Interviewer: The target is a Pseudomonas immunity protein, or possibly one domain of it: MSIVEQIVKNESVEDVLTLFALNKGLPSLDMMFSRYRREVIISGEFLRVYRRLFDEGVLAPGDNIIAAKGPNWKEPKFLSDKRYAV

The starting binder is an antibody Fv: VH: QVQLVQSGSELKKPGASVKVSCKASGYKFKYKGIHWVRQAPGQGLEWMGWIRTATGKPTYADDFKGRFVFSLDTSVSTAYLQISSLKAEDTAVYYCARQRGFTFGFDYWGQGTLVTVSS VL: DIVMTQSPLSLPVTPGEPASISCKSSQSLSYSRYYNYFLAWYLQKPGQSPQLLIYWGSNRDSGVPDRFSGSGSGTDFTLKISRVEAEDVGVYYCKQSLNYKAFGQGTKLEIK

Predicted starting complex, target first:
Amino acid sequence: MSIVEQIVKNESVEDVLTLFALNKGLPSLDMMFSRYRREVIISGEFLRVYRRLFDEGVLAPGDNIIAAKGPNWKEPKFLSDKRYAV
Amino acid sequence: QVQLVQSGSELKKPGASVKVSCKASGYKFKYKGIHWVRQAPGQGLEWMGWIRTATGKPTYADDFKGRFVFSLDTSVSTAYLQISSLKAEDTAVYYCARQRGFTFGFDYWGQGTLVTVSS
Amino acid sequence: DIVMTQSPLSLPVTPGEPASISCKSSQSLSYSRYYNYFLAWYLQKPGQSPQLLIYWGSNRDSGVPDRFSGSGSGTDFTLKISRVEAEDVGVYYCKQSLNYKAFGQGTKLEIK
Repeated sequence: MSIVEQIVKNESVEDVLTLFALNKGLPSLDMMFSRYRREVIISGEFLRVYRRLFDEGVLAPGDNIIAAKGPNWKEPKFLSDKRYAV
Repeated sequence: QVQLVQSGSELKKPGASVKVSCKASGYKFKYKGIHWVRQAPGQGLEWMGWIRTATGKPTYADDFKGRFVFSLDTSVSTAYLQISSLKAEDTAVYYCARQRGFTFGFDYWGQGTLVTVSS
Repeated sequence: DIVMTQSPLSLPVTPGEPASISCKSSQSLSYSRYYNYFLAWYLQKPGQSPQLLIYWGSNRDSGVPDRFSGSGSGTDFTLKISRVEAEDVGVYYCKQSLNYKAFGQGTKLEIK
């Protein structure tokens, strides 16, 4: 099981997007959840959380289709805890 | 409530300059980008570019590289469009619009500023 | 560059009847099995600024009546109004946001 699959399956949608939206465009993010945790896409949770992260200043519009860090961006706990670093 | 309030209409001669302001209120100004859109009389909407309000970094559409300058004053939550060396074809309504997020569209627009360039 | 082509350009409608506006892109905008992330629809009422109607191809913005719906995929997108009301008159624009460059040329909806 890849590290990406483990993160997508185990961490909140908010935390996954807070990290991965900085270097993956929206289609790639959709594909990550569609592949490993499809209910997040189908239920509309992906859309609601992604929209909220921009509204709350966690993410900001970046160049092209990739987000930038917003003023309120904070490193997700799973990254600061090094849960998946080997 | 979110508002974008633009400066009043301008009547200018060819060769002059104009600076259109767009004052934002009702949200954290640095959280959302500002886009500029032109509409010539009787014509459709034309995207001019945008400015990252967090950094002040502008991006211009190809046809608007040169005489068009986007800027900010974050202390008063205001974006600016400056047009130099005005030409008759610059006659248009200029809108500012807020970018909520990448693909969520422009959810709030200014009321528009008519710039008329005539001799 | 991605060209957005709308049809019809003029759409006279009787109040209470449905309306349908087509938007075609010169390149596919399909980057998801479930959503058209890069397609939005705007309405500009007479004498007003444009307003967002639909984003992500089919999601209504806050306060937009449910008589408005967006659909389509690939290069072909449609805005439908199930029952046109007098306040729906204006010019409708589609827009792709893949690179921010293109609005459609507009469709003028008017009461006949």

Where do they meet?

Designer: On a helical surface of the target, where hydrophobic Leu26, Leu47 and Phe54 mix with charged Asp30, Arg51 and Asp55, and on loops carrying Pro61, Asp63, Ile65 and Pro71. Binder residues are marked heavy or light, all others are the target's, and numbering is sequential along each chain. Every structure and binding outcome here is a computational prediction, not a measurement.

Interviewer: The first step combines heavy Gln99Glu, Arg100Tyr and Gly105Ser, all in CDR-H3, with light Asn99Glu in CDR-L3. Heavy Gln99 rests on Pro61, heavy Arg100 lies against the like-charged Arg51, and the other two make no lasting contact. Could these swaps tighten the hold?

Designer: Yes, a tighter hold is predicted, and this becomes the baseline, the design that further swaps build on. Heavy Tyr100 hydrogen-bonds to Arg51 and Asp55. Heavy Glu99 grazes Pro61, light Glu99 grazes Asn64, and heavy Ser105 makes no lasting contact. Relief of charge repulsion plausibly helps, but no single swap can take the credit.

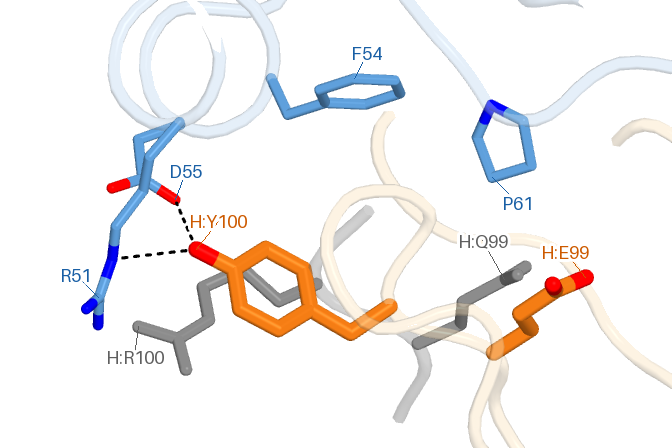
Heavy Arg100Tyr and Gln99Glu near target Arg51, Asp55 and Pro61, with old side chains gray, new ones orange and target residues blue. Dashes in these pictures mark polar contacts in a single prediction; the discussion ignores those that don't recur across predictions.

Interviewer: Heavy Phe102, in CDR-H3, now sits against Tyr50, Arg51 and Phe54. Does binding rise after heavy Phe102Leu?

Designer: No, predicted binding falls sharply, and the binder has no reliable placement on the target. Leucine is hydrophobic too, so I infer that the flat ring matters among those aromatic and arginine side chains.

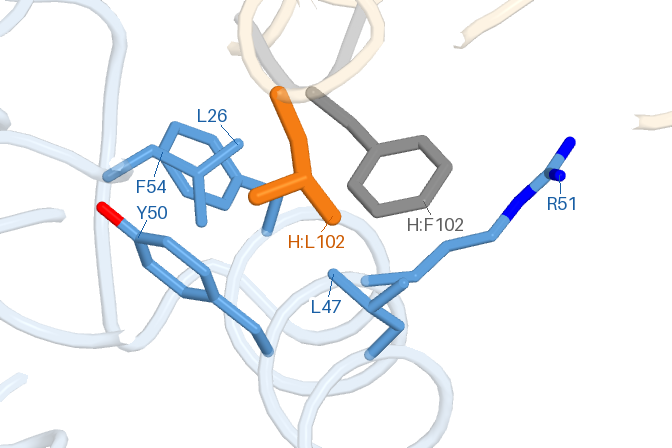
Heavy Phe102Leu with target Tyr50, Arg51 and Phe54.

Interviewer: Next come heavy Glu99Trp and Gly101Phe with light Tyr35Met and Trp56Ile. Both heavy residues brush Pro61, heavy Gly101 also brushes Phe54, and both light residues lean on Leu47. Could this weaken the interaction?

Designer: Yes, it is predicted to weaken it. Heavy Phe101 nestles among Tyr50, Phe54, Pro61, Ile65 and Ile66, and light Met35 reaches Leu26, but heavy Trp99 and light Ile56 find no stable partner. Losing the light tryptophan may outweigh the new packing, though the swaps aren't separated.

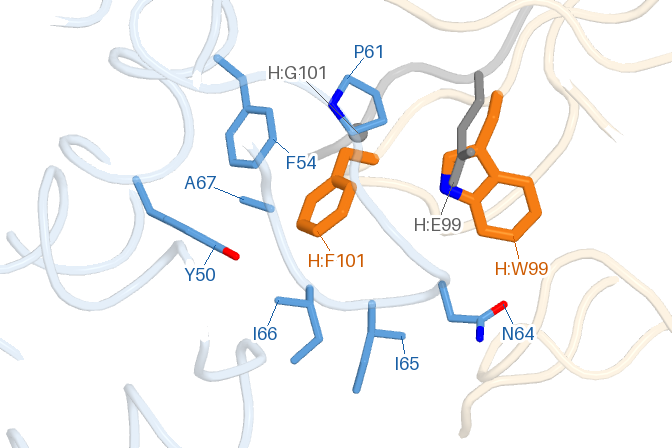
Heavy Gly101Phe and Glu99Trp near target Tyr50, Phe54, Pro61 and Ile65.

Interviewer: Heavy Tyr31, in CDR-H1, lies across Asp55, Glu56, Gly57 and Pro71 and hydrogen-bonds to Asn72. Heavy Tyr31Arg: keep or toss?

Designer: Toss; predicted binding is far worse, with no trustworthy pose. Arginine might seem suited to the two acidic residues, but it probably cannot replace a ring lying over glycine and proline.

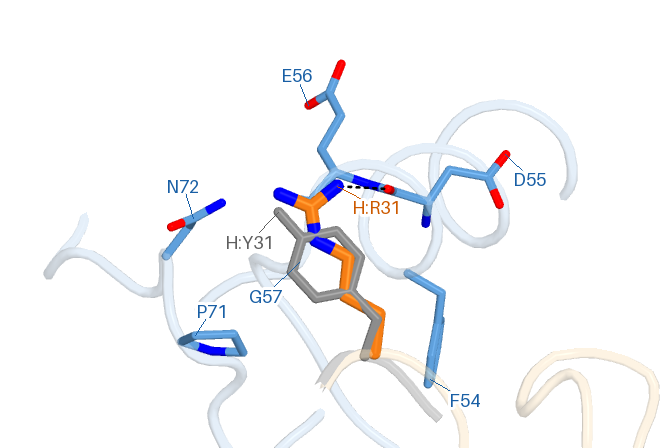
Heavy Tyr31Arg with target Asp55, Glu56, Gly57 and Pro71.

Interviewer: Light Tyr37, in CDR-L1, touches Leu26 and hydrogen-bonds to Asp30. Does light Tyr37Val leave affinity intact?

Designer: Predicted affinity actually increases, so this is the new baseline. The valine has no persistent target contact, but light Tyr34 now packs against Asp30 and hydrogen-bonds to it, and light Tyr31 meets Ile65. A smaller side chain may let the loop settle better, even though heavy Trp50 loses a hydrogen bond to Asp63.

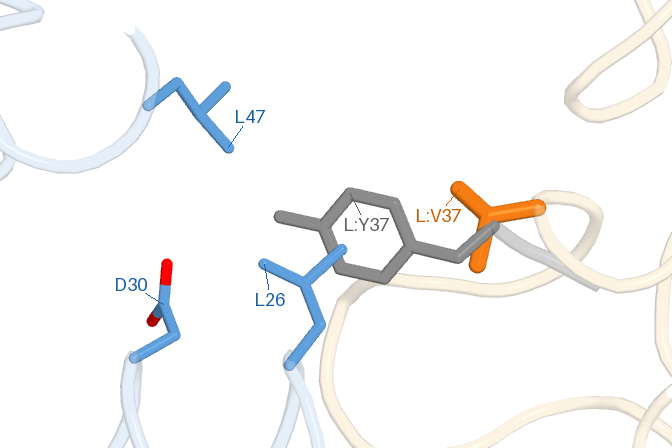
Light Tyr37Val with target Leu26, Asp30 and Leu47.

Interviewer: Back to heavy Tyr31, with its ring on the Asp55 to Gly57 stretch and Pro71, and its bond to Asn72. Could heavy Tyr31Phe give a tighter hold?

Designer: No, the modelled hold stays similar, and the baseline keeps tyrosine. Phenylalanine preserves the packing and loses the hydrogen bond, which suggests the hydroxyl contributes little.

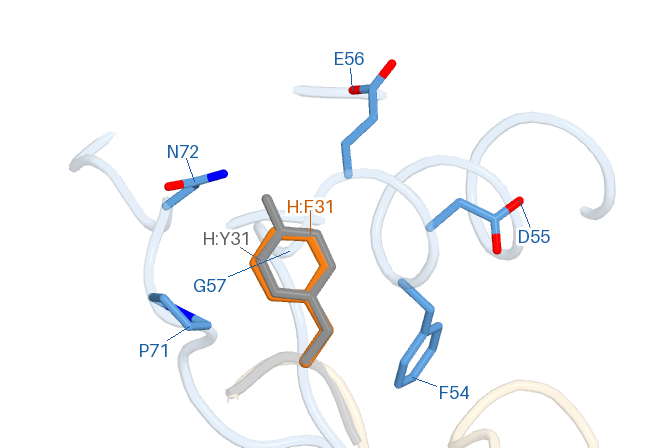
Heavy Tyr31Phe with target Gly57, Pro71 and Asn72.

Interviewer: Light Trp56, in CDR-L2, rests against Leu26. Does binding rise after light Trp56Asn?

Designer: No, computed binding falls steeply. Asparagine loses touch with the target, light Tyr31 leaves Ile65, and light Tyr100 loses its backbone hydrogen bond to Asn64. A small polar group is probably poor cover for this leucine surface.

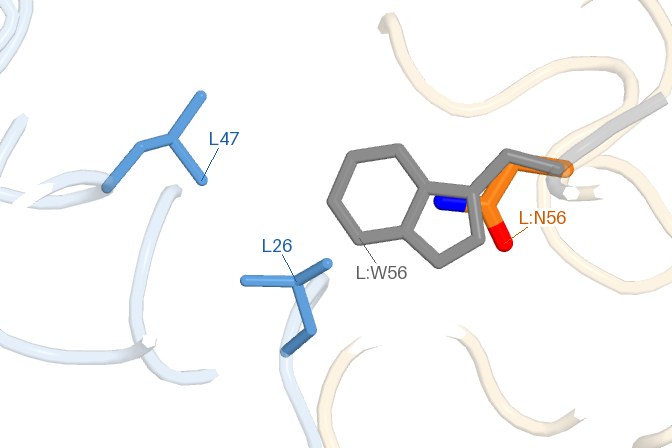
Light Trp56Asn with target Leu26 and Leu47.

Interviewer: Heavy Ala54, in CDR-H2, only grazes Pro71. Could heavy Ala54Asp weaken the interaction?

Designer: Yes, the prediction is a weaker interaction. Aspartate skims Ala60 and Lys69 without forming a salt bridge. Elsewhere some contacts appear, while light Tyr31 loses Ile65 and light Tyr34 its bond to Asp30. An unpaired charge at the rim may be the cost.

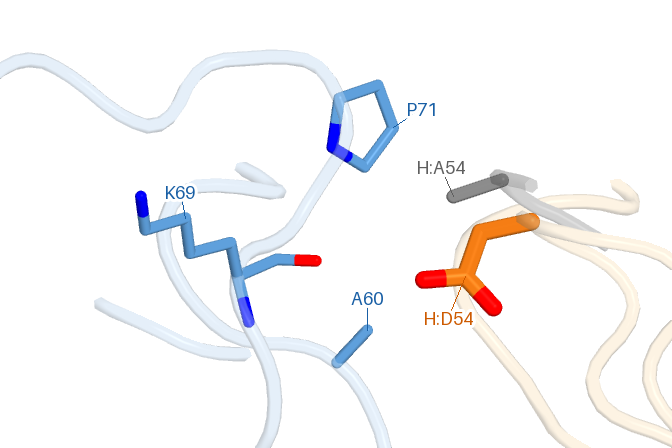
Heavy Ala54Asp with target Ala60, Lys69 and Pro71.

Interviewer: Now heavy Lys30Arg, Tyr31Phe and Tyr100Leu, with light Tyr31Phe. Heavy Lys30 brushes Pro71, heavy Tyr31 covers its usual patch, and heavy Tyr100 bonds to Arg51 and Asp55. Light Tyr31 touches Pro27 and Ile65 and bonds to Ser28. Keep or toss?

Designer: Toss; modelled binding worsens. Heavy Arg30 settles on Pro71, but heavy Leu100 no longer engages the target, heavy Phe31 loses Asp55 and Asn72, and light Phe31 retains only Pro27. Heavy Tyr31Phe alone makes little difference, so I suspect the other two lost tyrosines, without being able to separate them.

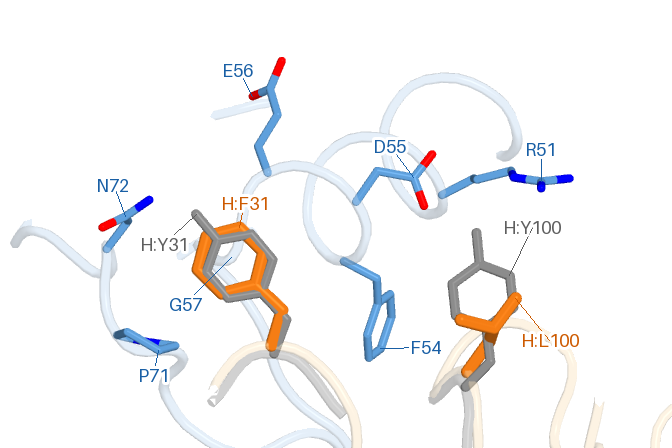
Heavy Tyr31Phe and Tyr100Leu near target Arg51, Asp55 and Pro71.

Interviewer: Heavy Tyr31 still spans Asp55, Glu56, Gly57, Pro71 and Asn72. Is affinity intact after heavy Tyr31Leu?

Designer: No, predicted affinity drops. Leucine reaches only Gly57 and Pro71, and light Tyr31 slips off Ile65. With phenylalanine tolerated, leucine worse and arginine far worse, this position appears to need an aromatic face.

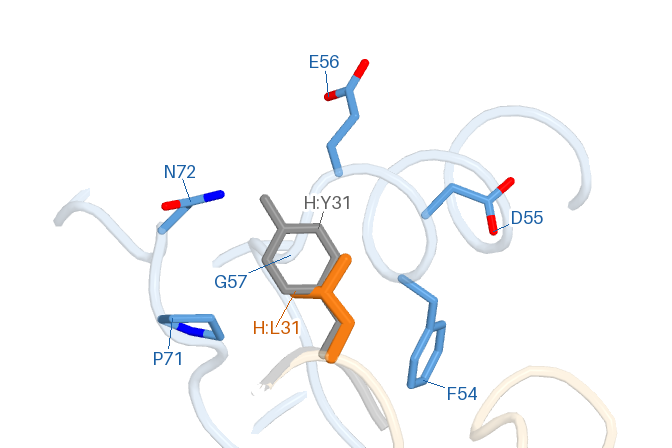
Heavy Tyr31Leu with target Asp55, Glu56, Gly57 and Pro71.

Interviewer: Light Arg33, in CDR-L1, forms a salt bridge with Asp30. Could light Arg33Gln tighten the hold?

Designer: No, a looser hold is expected. Neutral glutamine makes no lasting contact, and light Tyr31 again loses Ile65. Heavy Trp50 regains its bond to Asp63, but that apparently doesn't make up for the lost charge pair.

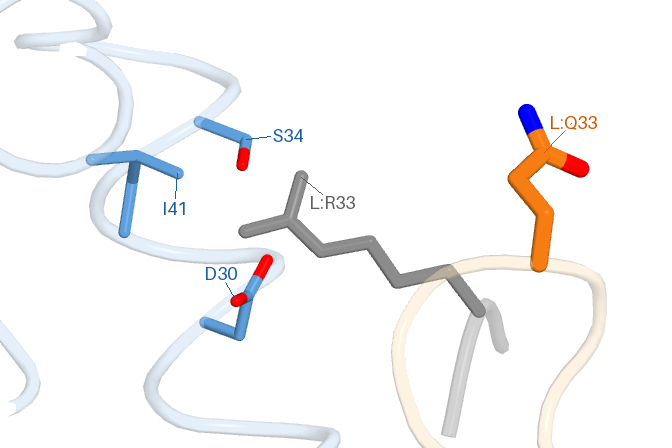
Light Arg33Gln with target Asp30, Ser34 and Ile41.

Interviewer: Heavy Lys32, in CDR-H1, lightly touches Phe54, Asp55 and Pro61. Does binding rise after heavy Lys32Arg?

Designer: No, it stays flat in the prediction, so the baseline stands. Arginine forms a salt bridge with Asp55 and a hydrogen bond to the Phe54 backbone. Perhaps those bonds only repay the cost of shedding water from the charged groups.

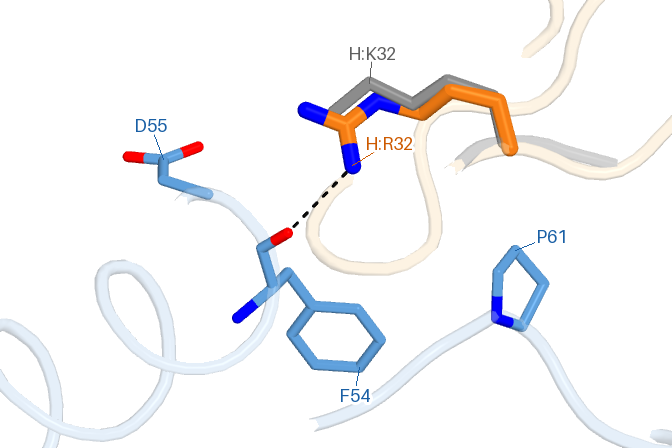
Heavy Lys32Arg with target Phe54, Asp55 and Pro61.

Interviewer: Take heavy Tyr100Phe and Phe102Gly with light Tyr31Arg and Tyr34Phe. Heavy Tyr100 bonds to Arg51 and Asp55, and heavy Phe102 lies on Tyr50, Arg51 and Phe54. Light Tyr31 contacts Pro27, Ser28 and Ile65, while light Tyr34 covers Leu26, Pro27 and Asp30. Could this weaken the interaction?

Designer: Yes, it should weaken it greatly, going by the model. Heavy Phe100 still touches Arg51 but cannot make the hydrogen bonds. Heavy Gly102 just grazes Phe54, light Phe34 just grazes Asp30, and light Arg31 has no stable partner. New salt bridges to Asp55 and Asp63 don't rescue it. Losing the heavy Phe102 ring is a likely contributor, given the leucine result.

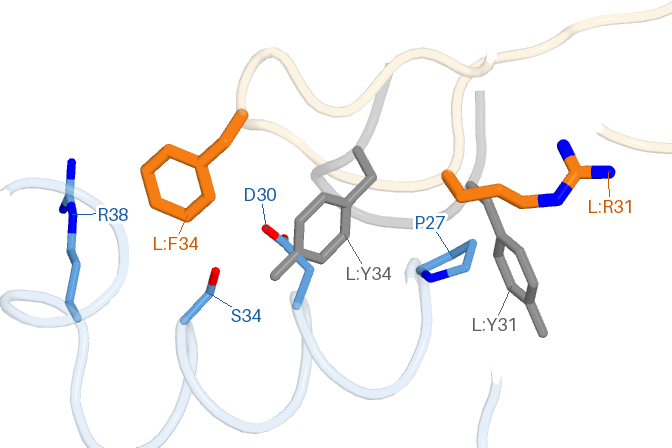
Light Tyr34Phe and Tyr31Arg near target Pro27, Asp30 and Arg38, with the old binder laid onto the new pose.

Interviewer: Heavy Lys32 remains in slight contact with Phe54, Asp55 and Pro61. Heavy Lys32Tyr: keep or toss?

Designer: Keep; predicted binding improves greatly, making this the baseline. Yet tyrosine merely brushes Pro61. Heavy Trp50 recovers its hydrogen bond to Asp63, but that also happens in steps that fare worse, so the contacts don't explain the gain. The ring might help shape the binder's own loops.

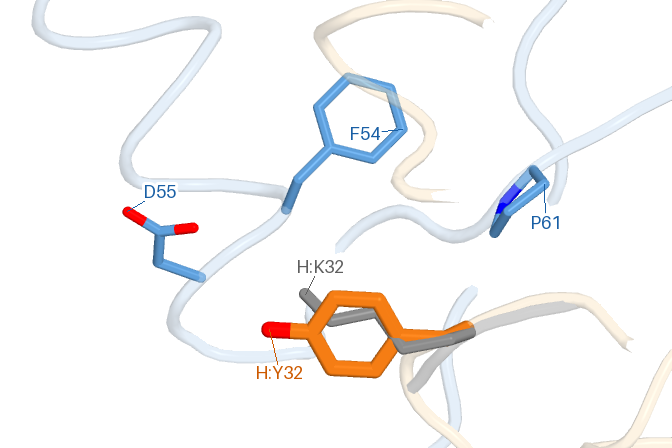
Heavy Lys32Tyr with target Phe54, Asp55 and Pro61.

Interviewer: Heavy Phe102 is still against Tyr50, Arg51 and Phe54. Does heavy Phe102Met leave affinity intact?

Designer: No, computed affinity drops heavily, and no dependable pose emerges. Flexible methionine fails as branched leucine does, which supports the inference that this spot needs a ring.

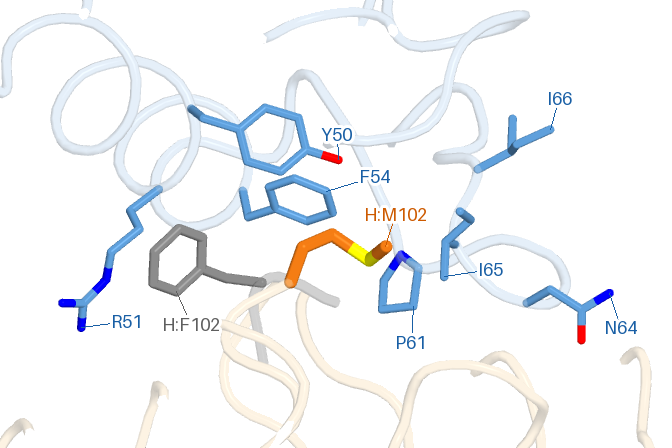
Heavy Phe102Met with target Tyr50, Arg51 and Phe54.

Interviewer: Consider heavy Arg52Ser and Tyr100Glu with light Phe38Met and Trp56Val. Heavy Arg52, in CDR-H2, pairs with Asp63, and heavy Tyr100 bonds to Arg51 and Asp55. Light Phe38 touches Pro27 and Ile65, and light Trp56 touches Leu26 and Leu47. Could these give a tighter hold?

Designer: No, the predicted hold is far looser. Heavy Glu100 forms a salt bridge with Arg51 but sits near the like-charged Asp55. Heavy Ser52 only skims Pro61, light Met38 keeps just Ile65, and light Val56 reaches neither leucine. Any of these could contribute, and the last fits the earlier losses when that tryptophan is replaced.

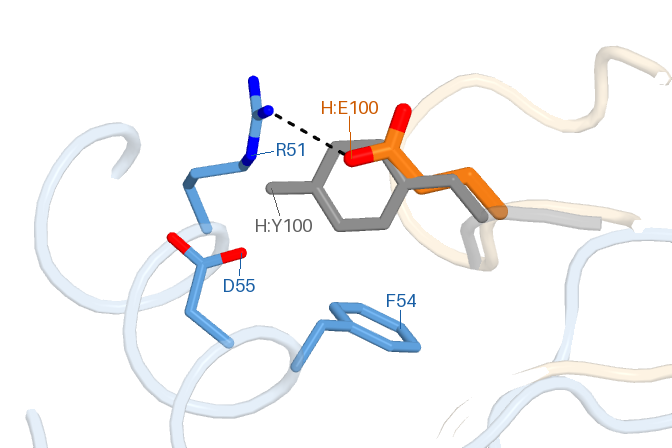
Heavy Tyr100Glu with target Arg51, Phe54 and Asp55.

Interviewer: Light Tyr34, in CDR-L1, covers Leu26, Pro27 and Asp30 and hydrogen-bonds to that aspartate. Does binding rise after light Tyr34Leu?

Designer: No, modelled binding stays about level, and the baseline is unchanged. Leucine makes no lasting target contact, but neighboring light Tyr35 takes over, packing against Leu26 and bonding to Asp30. That handover probably cushions the loss.

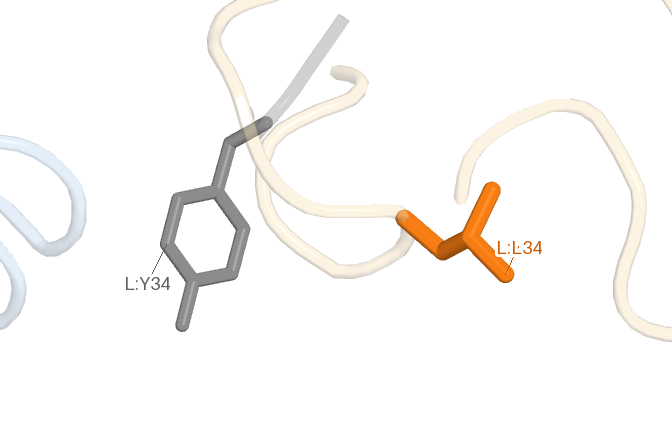
Light Tyr34Leu, with the old binder laid onto the new pose and no target residue close enough to draw.

Interviewer: Heavy Glu99 rests on Pro61. Could heavy Glu99Tyr weaken the interaction?

Designer: Unlikely; it is predicted to stay similar, so glutamate remains. Tyrosine also rests on Pro61. Light Tyr100 gains contacts with Gly62 and Asn64, and heavy Phe104 with Leu26, while heavy Trp50 loses Asp63. These changes may roughly cancel.

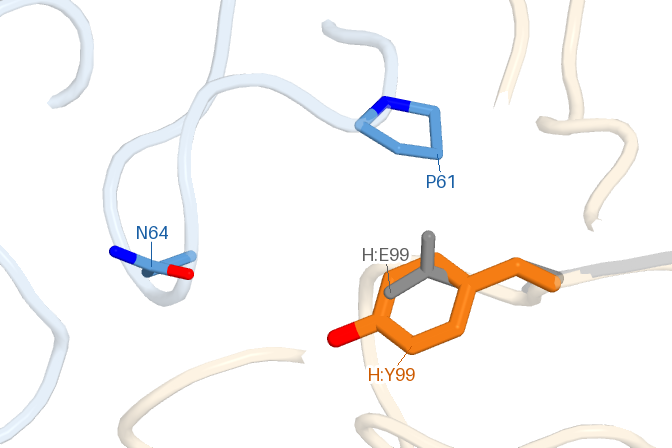
Heavy Glu99Tyr with target Pro61 and Asn64.

Interviewer: Which design comes out best overall?

Designer: The one carrying heavy Lys32Tyr, Gln99Glu, Arg100Tyr and Gly105Ser with light Tyr37Val and Asn99Glu. It is predicted to bind far better than the start, with a confidently modelled interface. Its sequence is: VH: QVQLVQSGSELKKPGASVKVSCKASGYKFKYYGIHWVRQAPGQGLEWMGWIRTATGKPTYADDFKGRFVFSLDTSVSTAYLQISSLKAEDTAVYYCAREYGFTFSFDYWGQGTLVTVSS VL: DIVMTQSPLSLPVTPGEPASISCKSSQSLSYSRYYNVFLAWYLQKPGQSPQLLIYWGSNRDSGVPDRFSGSGSGTDFTLKISRVEAEDVGVYYCKQSLEYKAFGQGTKLEIK

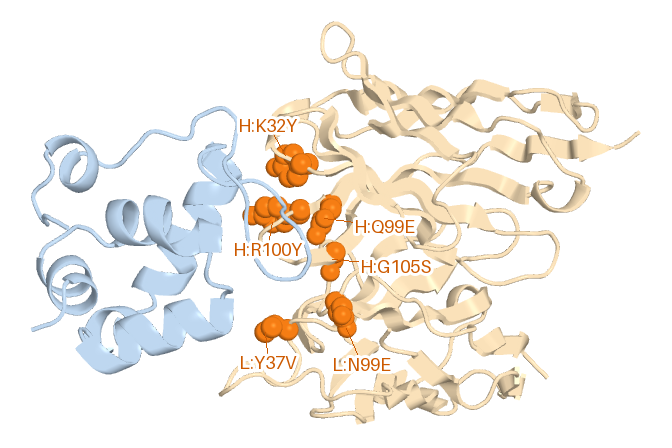
The whole final complex, with the target pale blue, the binder pale orange and side chains that differ from the start as orange spheres.

Interviewer: So what does this target want from a binder?

Designer: The predictions favor aromatic side chains at three anchors: phenylalanine at heavy 102 against Tyr50, Arg51 and Phe54, tyrosine or phenylalanine at heavy 31 over Gly57 and Pro71, and tryptophan at light 56 on Leu26 and Leu47. They also favor arginine at light 33 opposite Asp30, small valine at light 37, and tyrosine at heavy 32, though the reason for that last preference is unclear.

Tyrosine at heavy 100 seems to suit the mixed charges of Arg51 and Asp55, heavy Arg52 pairs with Asp63, and light Tyr31 and Phe38 cover Pro27 and Ile65, but those positions only change alongside others. Heavy 99 and light 34 each tolerate a substitute. The predictions argue against non-aromatic replacements at the anchors, aspartate at heavy 54, and assuming that an extra salt bridge means tighter binding.